Target, 3-oxoacyl-[acyl-carrier-protein] reductase FabG from Stomatobaculum longum (possibly a single domain): MIGNKRGNIINISSMWGNLGASCEVLYSSSKGAINSFTKSLAKELAPSNIRVNAVAPGVINTDMNAWLSKEEREGLISEIPLGRLGNGEEVAKVVTFLASEDSSYVTGQIINVDGGLQ

Starting design, a 67-residue minibinder: MSKEELVRELMERFPDEYGLFLFSIGFIDDDRALAVFYDEEDGEYKAYRVNIKDDSFTLEEVPLDEV

Modelled complex:
């Protein structure tokens, strides 16, 4: 679909932000594959002027996280160097940057948006 | 509607409202995108054509083998 014109693909290589804790194992198992796929696809599509990148969100404050106890929430925050959960807007801004001309020389990259967690 | 607002909606509201978790998004141009979600309810990936309008967007599910 995007093969021979211009465009950009942003994959979501998330451990937490989209799926909640109960899905963490499934998402973690596929993270390495998504990152490798992103790099390989970027090289394949670069001649077609299509950039391919990934965003790896950390722990994002969502309605799904509203079920966490105070203790569970404080435990997650204690592991984050920025000392807070992220929000969807912060991730969306990075996705939008990668979708824009401001990132015209950026392809094959995985950008963590995780408050320093990794 | 901006691309930033679209992505925020897909990442923040869709998991709670529809059980859909954004896996990938590809922008064709300023008004069109293809989004792939993980559907928690049936454990399958689903692809949608996204049409971005002035203050809203629409989704049309497309067969994944046509993506």
């Amino acid at each position: 679909m995007i093969g021979n014109k211009r465009g950009n693909i942003i994959n979501i290589s998330s451990m937490w932000g989209n799926l909640g804790a109960s899905c963490e194992v499934l998402y973690s198992s596929s993270k390495g594959a998504i990152n490798s796929f992103t790099k390989s696809l970027a090289k394949e599509l670069a001649p077609s002027n299509i950039r391919v990148n990934a965003v790896a969100p950390g722990v994002i404050n969502t309605d799904m996280n509203a079920w966490l106890s105070k203790e569970e929430r404080e435990g997650l925050i204690s592991e984050i160097p920025l000392g807070r959960l992220g929000n969807g807007e912060e991730v969306a801004k990075v996705v939008t940057f990668l979708a824009s001309e401001d990132s015209s020389y950026v392809t094959g990259q995985i950008i963590n948006v995780d408050g320093g967690l990794q | 509607m901006s691309k930033e607002e679209l992505v925020r909606e897909l990442m923040e509201r869709f998991p709670d409202e529809y059980g859909l978790f954004l896996f990938s998004i590809g922008f064709i141009d300023d008004d069109r995108a293809l989004a792939v979600f993980y559907d928690e309810e049936d454990g399958e990936y689903k692809a949608y054509r996204v049409n971005i309008k002035d203050d809203s967007f629409t989704l049309e599910e497309v067969p994944l083998d046509e993506v």

The site comprised a target strand, spanning Asn8 to Ile12, and a helical surface running from Gly88 to Ala99. The binder's first strand paired with the target strand through backbone hydrogen bonds from Phe23, Ile25 and Phe27, while its first helix lay against the helical surface. All structures and binding outcomes were predicted in silico, not measured. Each variant was made from the working design, the best so far, and all mutations were in the binder.

## Variant 1: E4Q/E12R

With E4Q/E12R, predicted binding came out weaker than for the starting design. Binder Glu4 had rested against target Ala92, Lys93 and Thr96, near the like-charged Glu89, and binder Glu12 had hydrogen-bonded to the backbone of target Gly88. The variant could not be placed reliably, leaving the responsible mutation unidentified.

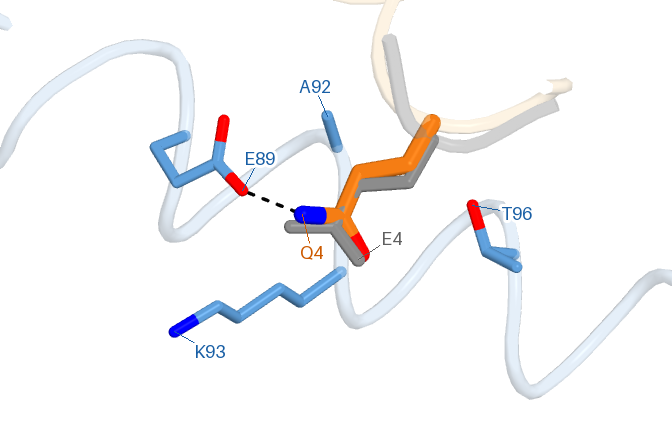
E4Q with target Glu89, Ala92, Lys93 and Thr96, showing the old side chain in gray, the new one in orange and target residues in blue. Throughout, dashed lines are the polar contacts of just the one model drawn; the description keeps to bonds found in a majority of the models.

## Variant 2: V7I/R8Q/E40D

The V7I/R8Q/E40D variant brought no predicted gain or loss and was set aside. Binder Ile7 met target Ala92 and Val95 as valine had, and binder Gln8 stayed against target Glu89. Binder position 40 lost only a marginal contact with target Met64. The helix apparently accommodated a slightly larger hydrophobic residue at position 7.

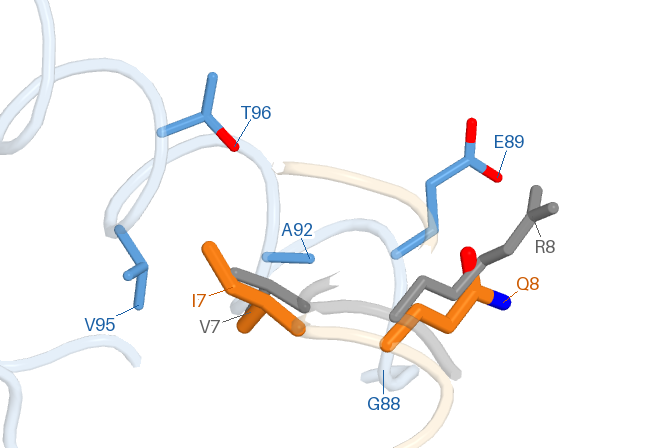
V7I/R8Q with target Glu89, Ala92 and Val95.

## Variant 3: I25W

Upon I25W, the complex was predicted to form far less readily, and no dependable binding mode emerged. Binder Ile25 had shared a backbone hydrogen bond with target Ile10, in the middle of the paired strands. Isoleucine's branched side chain suits a strand, and the bulky indole may have prevented the two backbones from meeting.

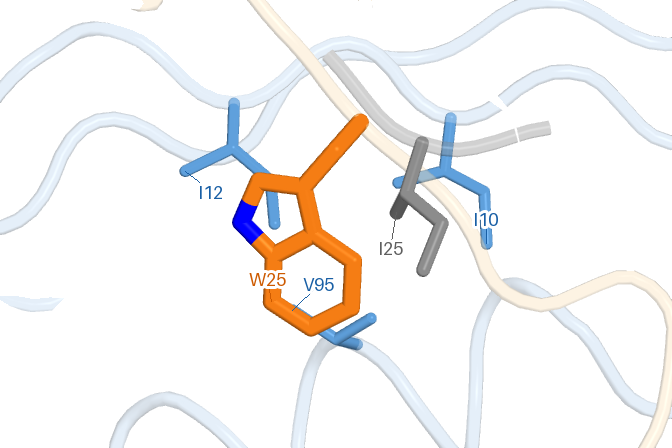
I25W with target Ile10, Ile12 and Val95.

## Variant 4: K3T/M11K/F23I

Judged against the working design, the predicted hold of K3T/M11K/F23I was far looser, and its placement was uncertain. Binder Lys3 had only grazed the target, whereas Met11 had contacted target Val91 and Phe23 had contacted target Ile34. A charge beside the nonpolar Val91 was a plausible cause, although M11K was not tested alone.

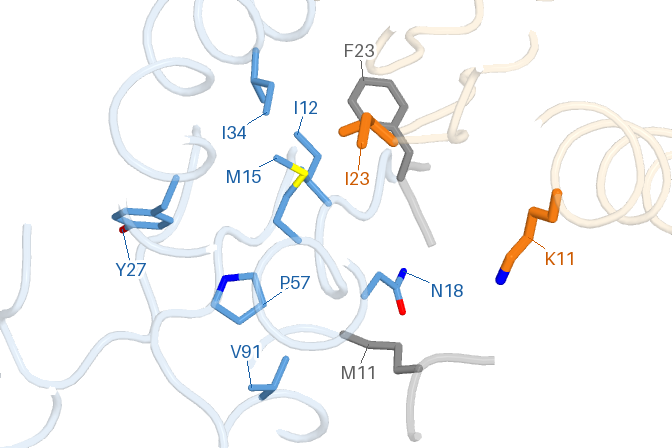
M11K/F23I with target Ile12, Ile34 and Val91.

## Variant 5: R8K/F27H/I28D

With R8K/F27H/I28D, computed binding was far weaker, and the complex had no well-defined arrangement. Binder Arg8 had lain against target Glu89, Phe27 against target Ile10 and Ala99, and Ile28 against target Met1. Two adjacent polar replacements may have unsettled this end of the strand pairing.

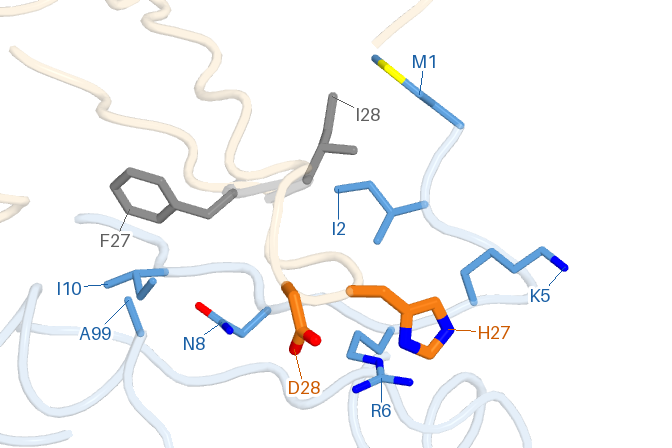
F27H/I28D laid onto the earlier design's pose, with target Met1, Asn8, Ile10 and Ala99.

## Variant 6: E4L

The E4L variant was predicted to bind better and became the working design. Binder Leu4 kept the contacts with target Ala92 and Lys93 while removing a negative charge near target Glu89, and binder Arg8 gained a salt bridge to that glutamate. Relief of repulsion, together with a nonpolar surface suited to alanine and the lysine's aliphatic stem, probably explained the gain.

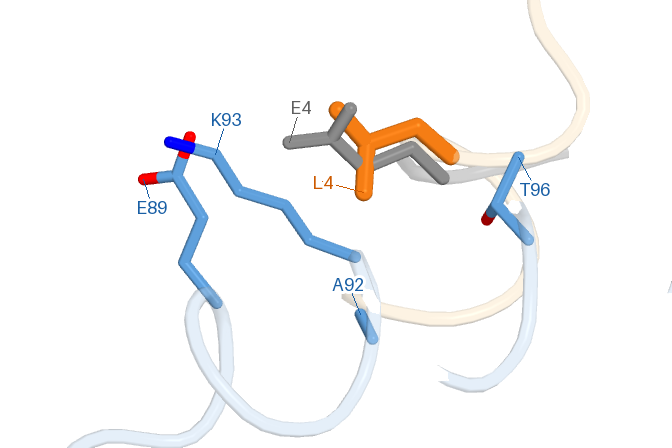
E4L with target Glu89, Ala92, Lys93 and Thr96.

## Variant 7: F21E

Upon F21E, the modelled complex formed about as readily, and the mutation was not kept. Binder Phe21 had touched target Asn18 and Met64. Glutamate gave up Met64 but hydrogen-bonded to Asn18, suggesting an even trade between nonpolar and polar contacts.

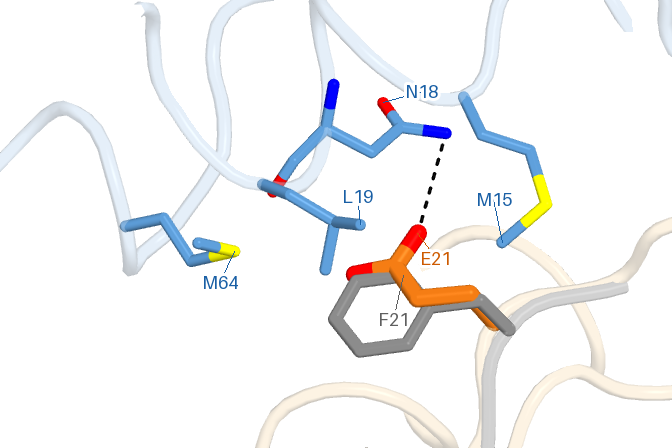
F21E with target Asn18 and Met64.

## Variant 8: E12K/E40P

Relative to the working design, E12K/E40P had a looser predicted hold. Binder Lys12 formed a salt bridge with target Asp63 but abandoned the glutamate's hydrogen bonds to the target backbone at Gly88 and Glu89. Binder Arg8 also stopped resting against target Glu89, and binder Pro40 made no lasting contact. Both variants with a positive residue at position 12 had now fared worse, though neither isolated it.

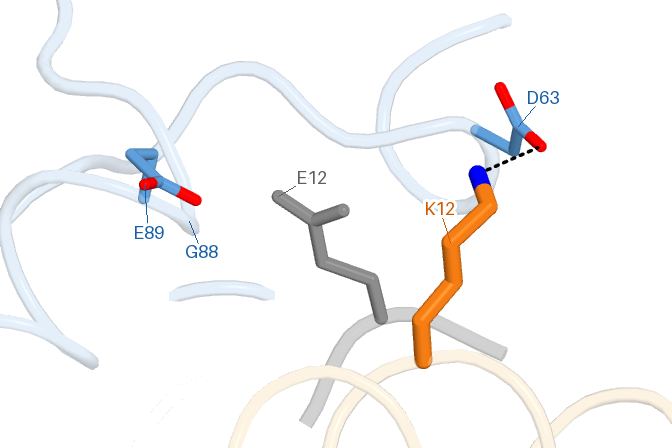
E12K with target Asp63, Gly88 and Glu89.

## Variant 9: M11F/F23Q

With M11F/F23Q, predicted binding came out stronger, and both mutations entered the working design. Where methionine had reached only target Val91, binder Phe11 also reached Pro57, Ile60 and Gly88. Binder Gln23 lost the contact with target Ile34 but preserved the backbone bond to target Ile12. The ring's broader nonpolar contact was the likelier source of the gain, although the mutations were not separated.

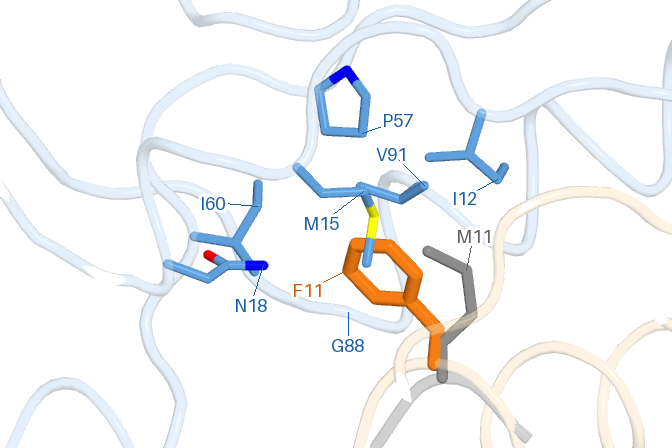
M11F with target Pro57, Ile60, Gly88 and Val91.

## Variant 10: D16R/S24Y/I25M

The D16R/S24Y/I25M variant was predicted to bind far worse and was dropped. Binder Arg16 turned a like-charge encounter with target Asp63 into a salt bridge. However, binder Tyr24 lay against target Ile9 and lost the serine's hydrogen bond to target Asn11. Binder Met25 retained its backbone bond to target Ile10. Changes in the middle of the strand may have outweighed the new charge pair.

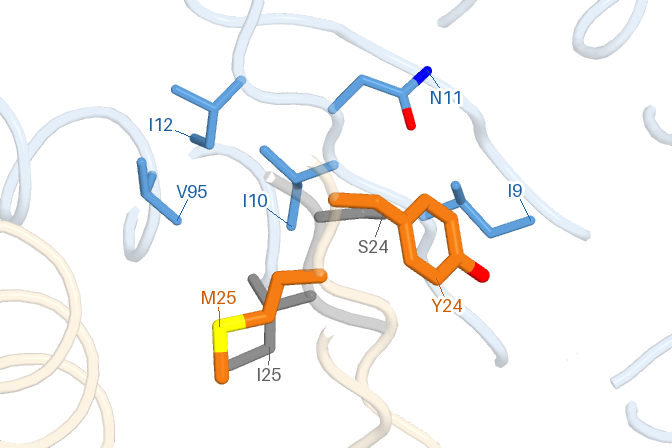
S24Y/I25M with target Ile9, Ile10 and Asn11.

## Variant 11: K3R/E12S/Q23E

Upon K3R/E12S/Q23E, the complex was expected to form about as readily, so the working design stood. Binder Arg3 gained a hydrogen bond to the backbone of target Ala99, while binder Ser12 lost the bond to target Gly88, possibly an offsetting change. Binder Glu23 still paired with target Ile12, consistent with a contact that depended on the main chain.

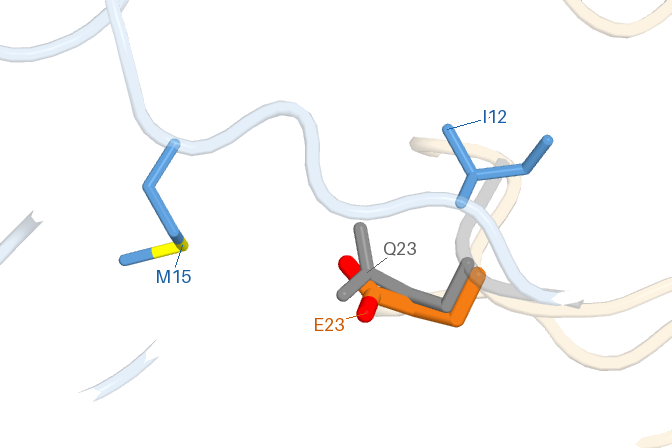
Q23E with target Ile12 and Met15.

## Variant 12: F11Y/F21L/F27A

Against the working design, the computed hold of F11Y/F21L/F27A was neither firmer nor looser, and it was not adopted. Binder Tyr11 kept target Gly88 and Val91 but lost Pro57 and Ile60. Binder Leu21 left target Met15 and only brushed Asn18. Binder Ala27 lost target Ile10 and Ala99 yet kept its backbone bond to Asn8. These losses did not explain the unchanged outcome, but the ring at position 27 appeared dispensable.

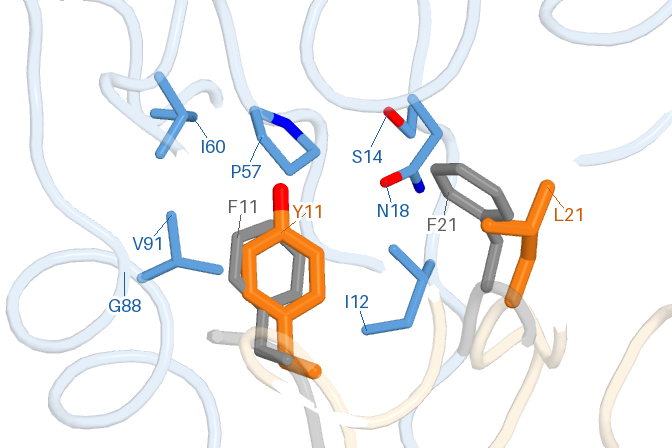
F11Y/F21L with target Asn18, Pro57, Ile60, Gly88 and Val91.

## Variant 13: L4A/F21Y

With L4A/F21Y, modelled binding was weaker. Binder Ala4 made a backbone hydrogen bond to target Thr96 but no longer covered Ala92 and Lys93. Binder Tyr21 exchanged target Met15 for Asn18 and Met64. Since position 21 had tolerated glutamate and leucine, losing the leucine at position 4 was the more probable cause.

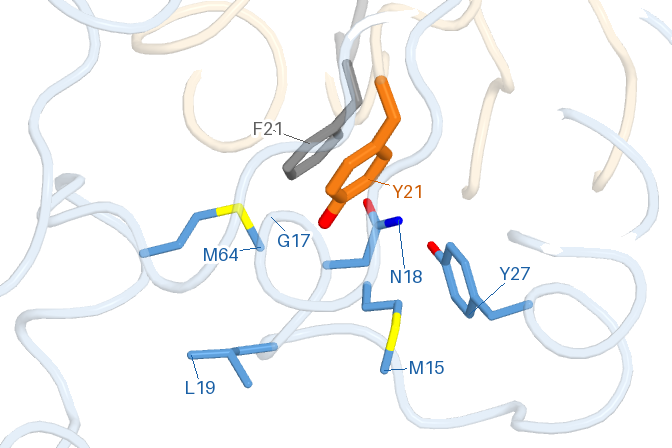
F21Y with target Met15, Asn18 and Met64.

## Variant 14: K3N

The K3N variant showed no predicted gain or loss and was not retained. Binder Lys3 had skimmed target Thr96 and Ala99, and asparagine skimmed only Thr96. The positive charge seemed to contribute little at this edge of the interface.

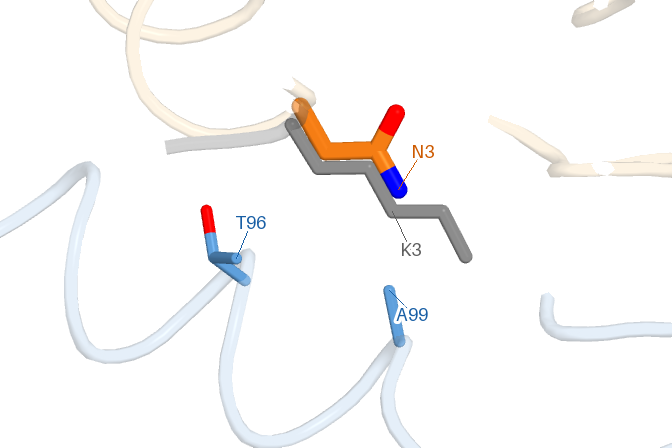
K3N with target Thr96 and Ala99.

## Variant 15: K3Q/F11E/L22K

Upon K3Q/F11E/L22K, the complex was predicted to form far less readily and lacked a credible geometry. Position 3 was peripheral, but binder Phe11 had occupied the nonpolar patch around target Val91, and binder Leu22 had touched target Ile12. Burying a charge at either position would be costly, and both may have contributed.

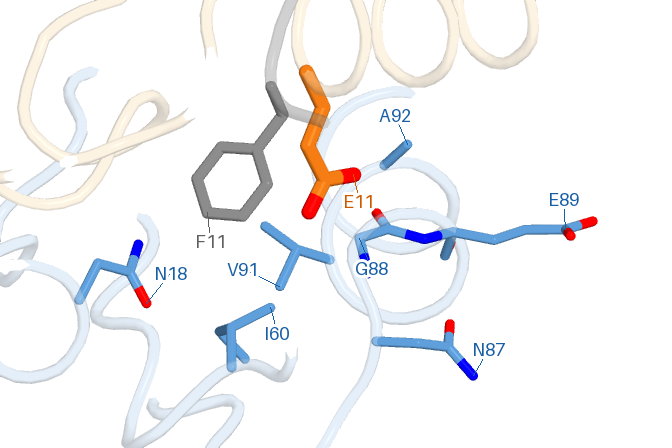
F11E laid onto the earlier design's pose, with target Ile60, Gly88, Glu89 and Val91.

## Variant 16: L6F/D16V/Y38F

Judged against the working design, L6F/D16V/Y38F had a firmer predicted hold, and all three mutations were carried forward. Binder Val16 lightly touched target Asp63 and Met64, without the aspartate's repulsion from Asp63. Binder positions 6 and 38 made no persistent target contact before or after. Elsewhere, binder Phe11 traded target Pro57 and Ile60 for Ile12, and binder Lys3 engaged target Thr96 and Ala99. Charge relief may have helped, as may indirect effects of the two new phenylalanines.

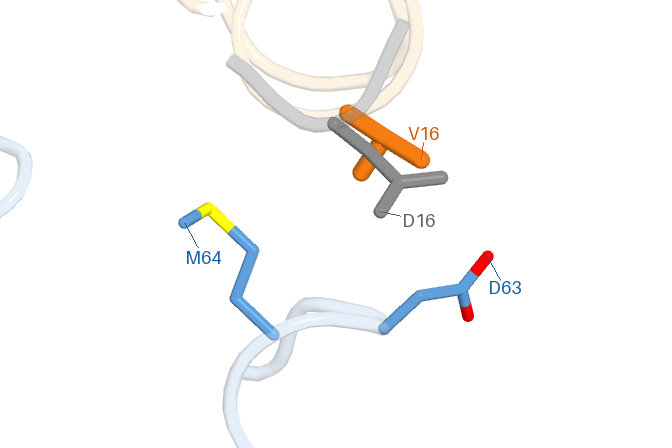
D16V with target Asp63 and Met64.

## Variant 17: K3R/F21P/G26I

With K3R/F21P/G26I, predicted binding came out far weaker. Binder Arg3 kept the hydrogen bond to target Ala99, but Pro21 lost the phenylalanine's contacts with target Trp16, Gly17 and Met64. Binder Ile26 pressed against target Ile9, which glycine had scarcely reached, and binder Phe11 slipped off target Ala92 and Val95. Proline's restricted backbone or the added bulk at position 26 may have distorted the strand and displaced the helix.

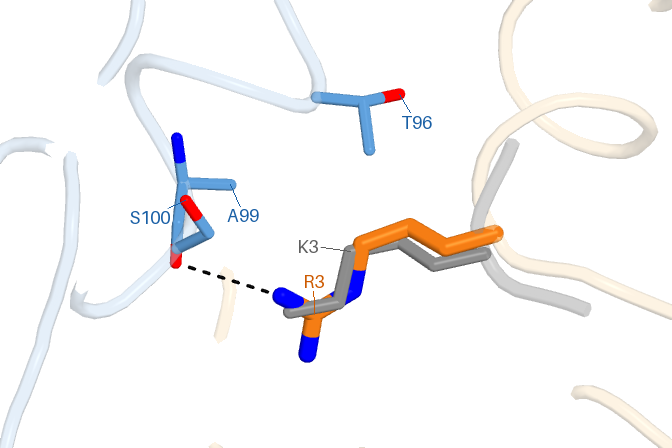
K3R with target Thr96, Ala99 and Ser100.

## Variant 18: F11Q/E12Y/I28W

The F11Q/E12Y/I28W variant was computed to bind far worse and was discarded. Binder Phe11 had nestled among target Ile12, Trp16, Gly88, Val91, Ala92 and Val95, whereas glutamine made only glancing contacts. Binder Tyr12 reached target Ile60, Thr62 and Val91 but lost the hydrogen bond to the backbone of Glu89, and binder Trp28 remained peripheral. The new rings apparently could not replace the one at position 11.

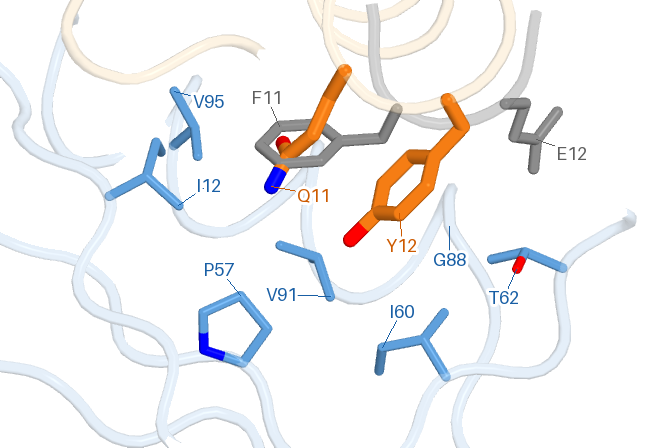
F11Q/E12Y with target Ile12, Ile60, Thr62, Val91 and Val95.

## Variant 19: K3Q/I28K/D30E

Upon K3Q/I28K/D30E, the complex was predicted to form more readily, and the mutations were kept. Binder Gln3 stayed against target Thr96 but lost the hydrogen bond to Ala99. Binder Lys28, like isoleucine, only grazed target Arg6, and binder position 30 remained without stable contact. Binder Val7 gained target Thr96, but these small changes did not clearly explain the improvement.

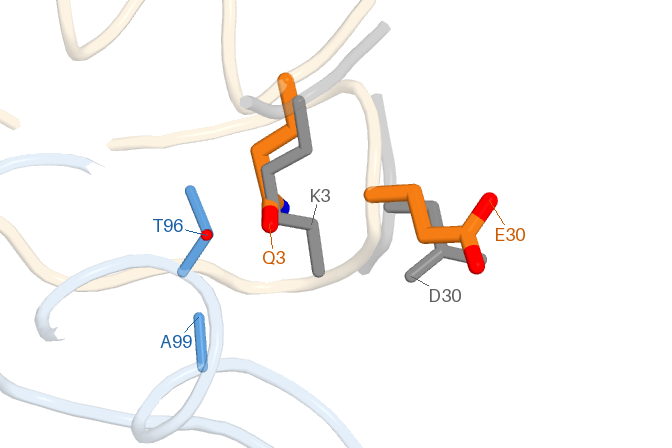
K3Q/D30E with target Thr96 and Ala99.

## Final design and target preferences

Variant 19 was the best overall, with a confidently modelled interface and far stronger predicted binding than the starting design. It carried K3Q/E4L/L6F/M11F/D16V/F23Q/I28K/D30E/Y38F.

Final sequence: MSQLEFVRELFERFPVEYGLFLQSIGFKDEDRALAVFFDEEDGEYKAYRVNIKDDSFTLEEVPLDEV

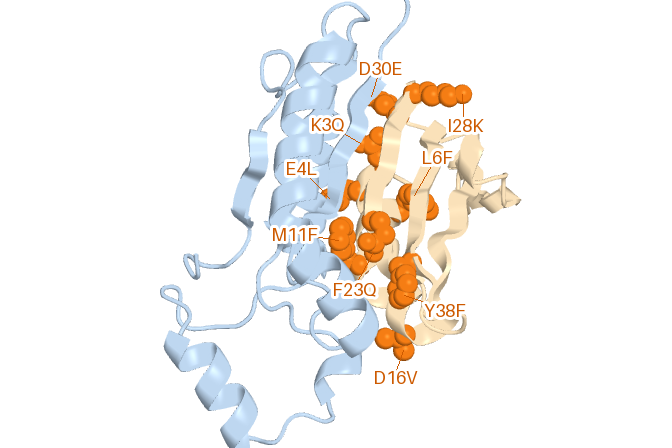
The final complex, with the target in pale blue, the binder in pale orange and side chains that differ from the start as orange spheres.

The predictions favored a nonpolar helix face against target Val91, Ala92, Val95 and Thr96. Binder position 11 did best with an aromatic ring, and every variant with lysine, glutamate or glutamine there fared far worse, though always alongside other mutations. Position 4 favored leucine, and position 7 accepted valine or isoleucine. Around this face, the best design paired Arg8 with target Glu89, kept Glu12 bonded to the target backbone, and placed a neutral valine at position 16. Acidic residues facing target Glu89 or Asp63 appeared unfavorable, but new salt bridges to Asp63 did not guarantee a gain.

The predictions also favored intact backbone pairing of binder positions 23, 25 and 27 with target Ile12, Ile10 and Asn8. The best design retained Leu22 against target Ile12, Ser24 bonded to target Asn11, and both Ile25 and Gly26. Binder positions 3, 21 and 23 tolerated several side chains, and position 27 accepted alanine. Tryptophan at position 25 was the clearest change to avoid, while results from combined mutations argued against proline at 21, charge at 22, and added bulk at 24 or 26.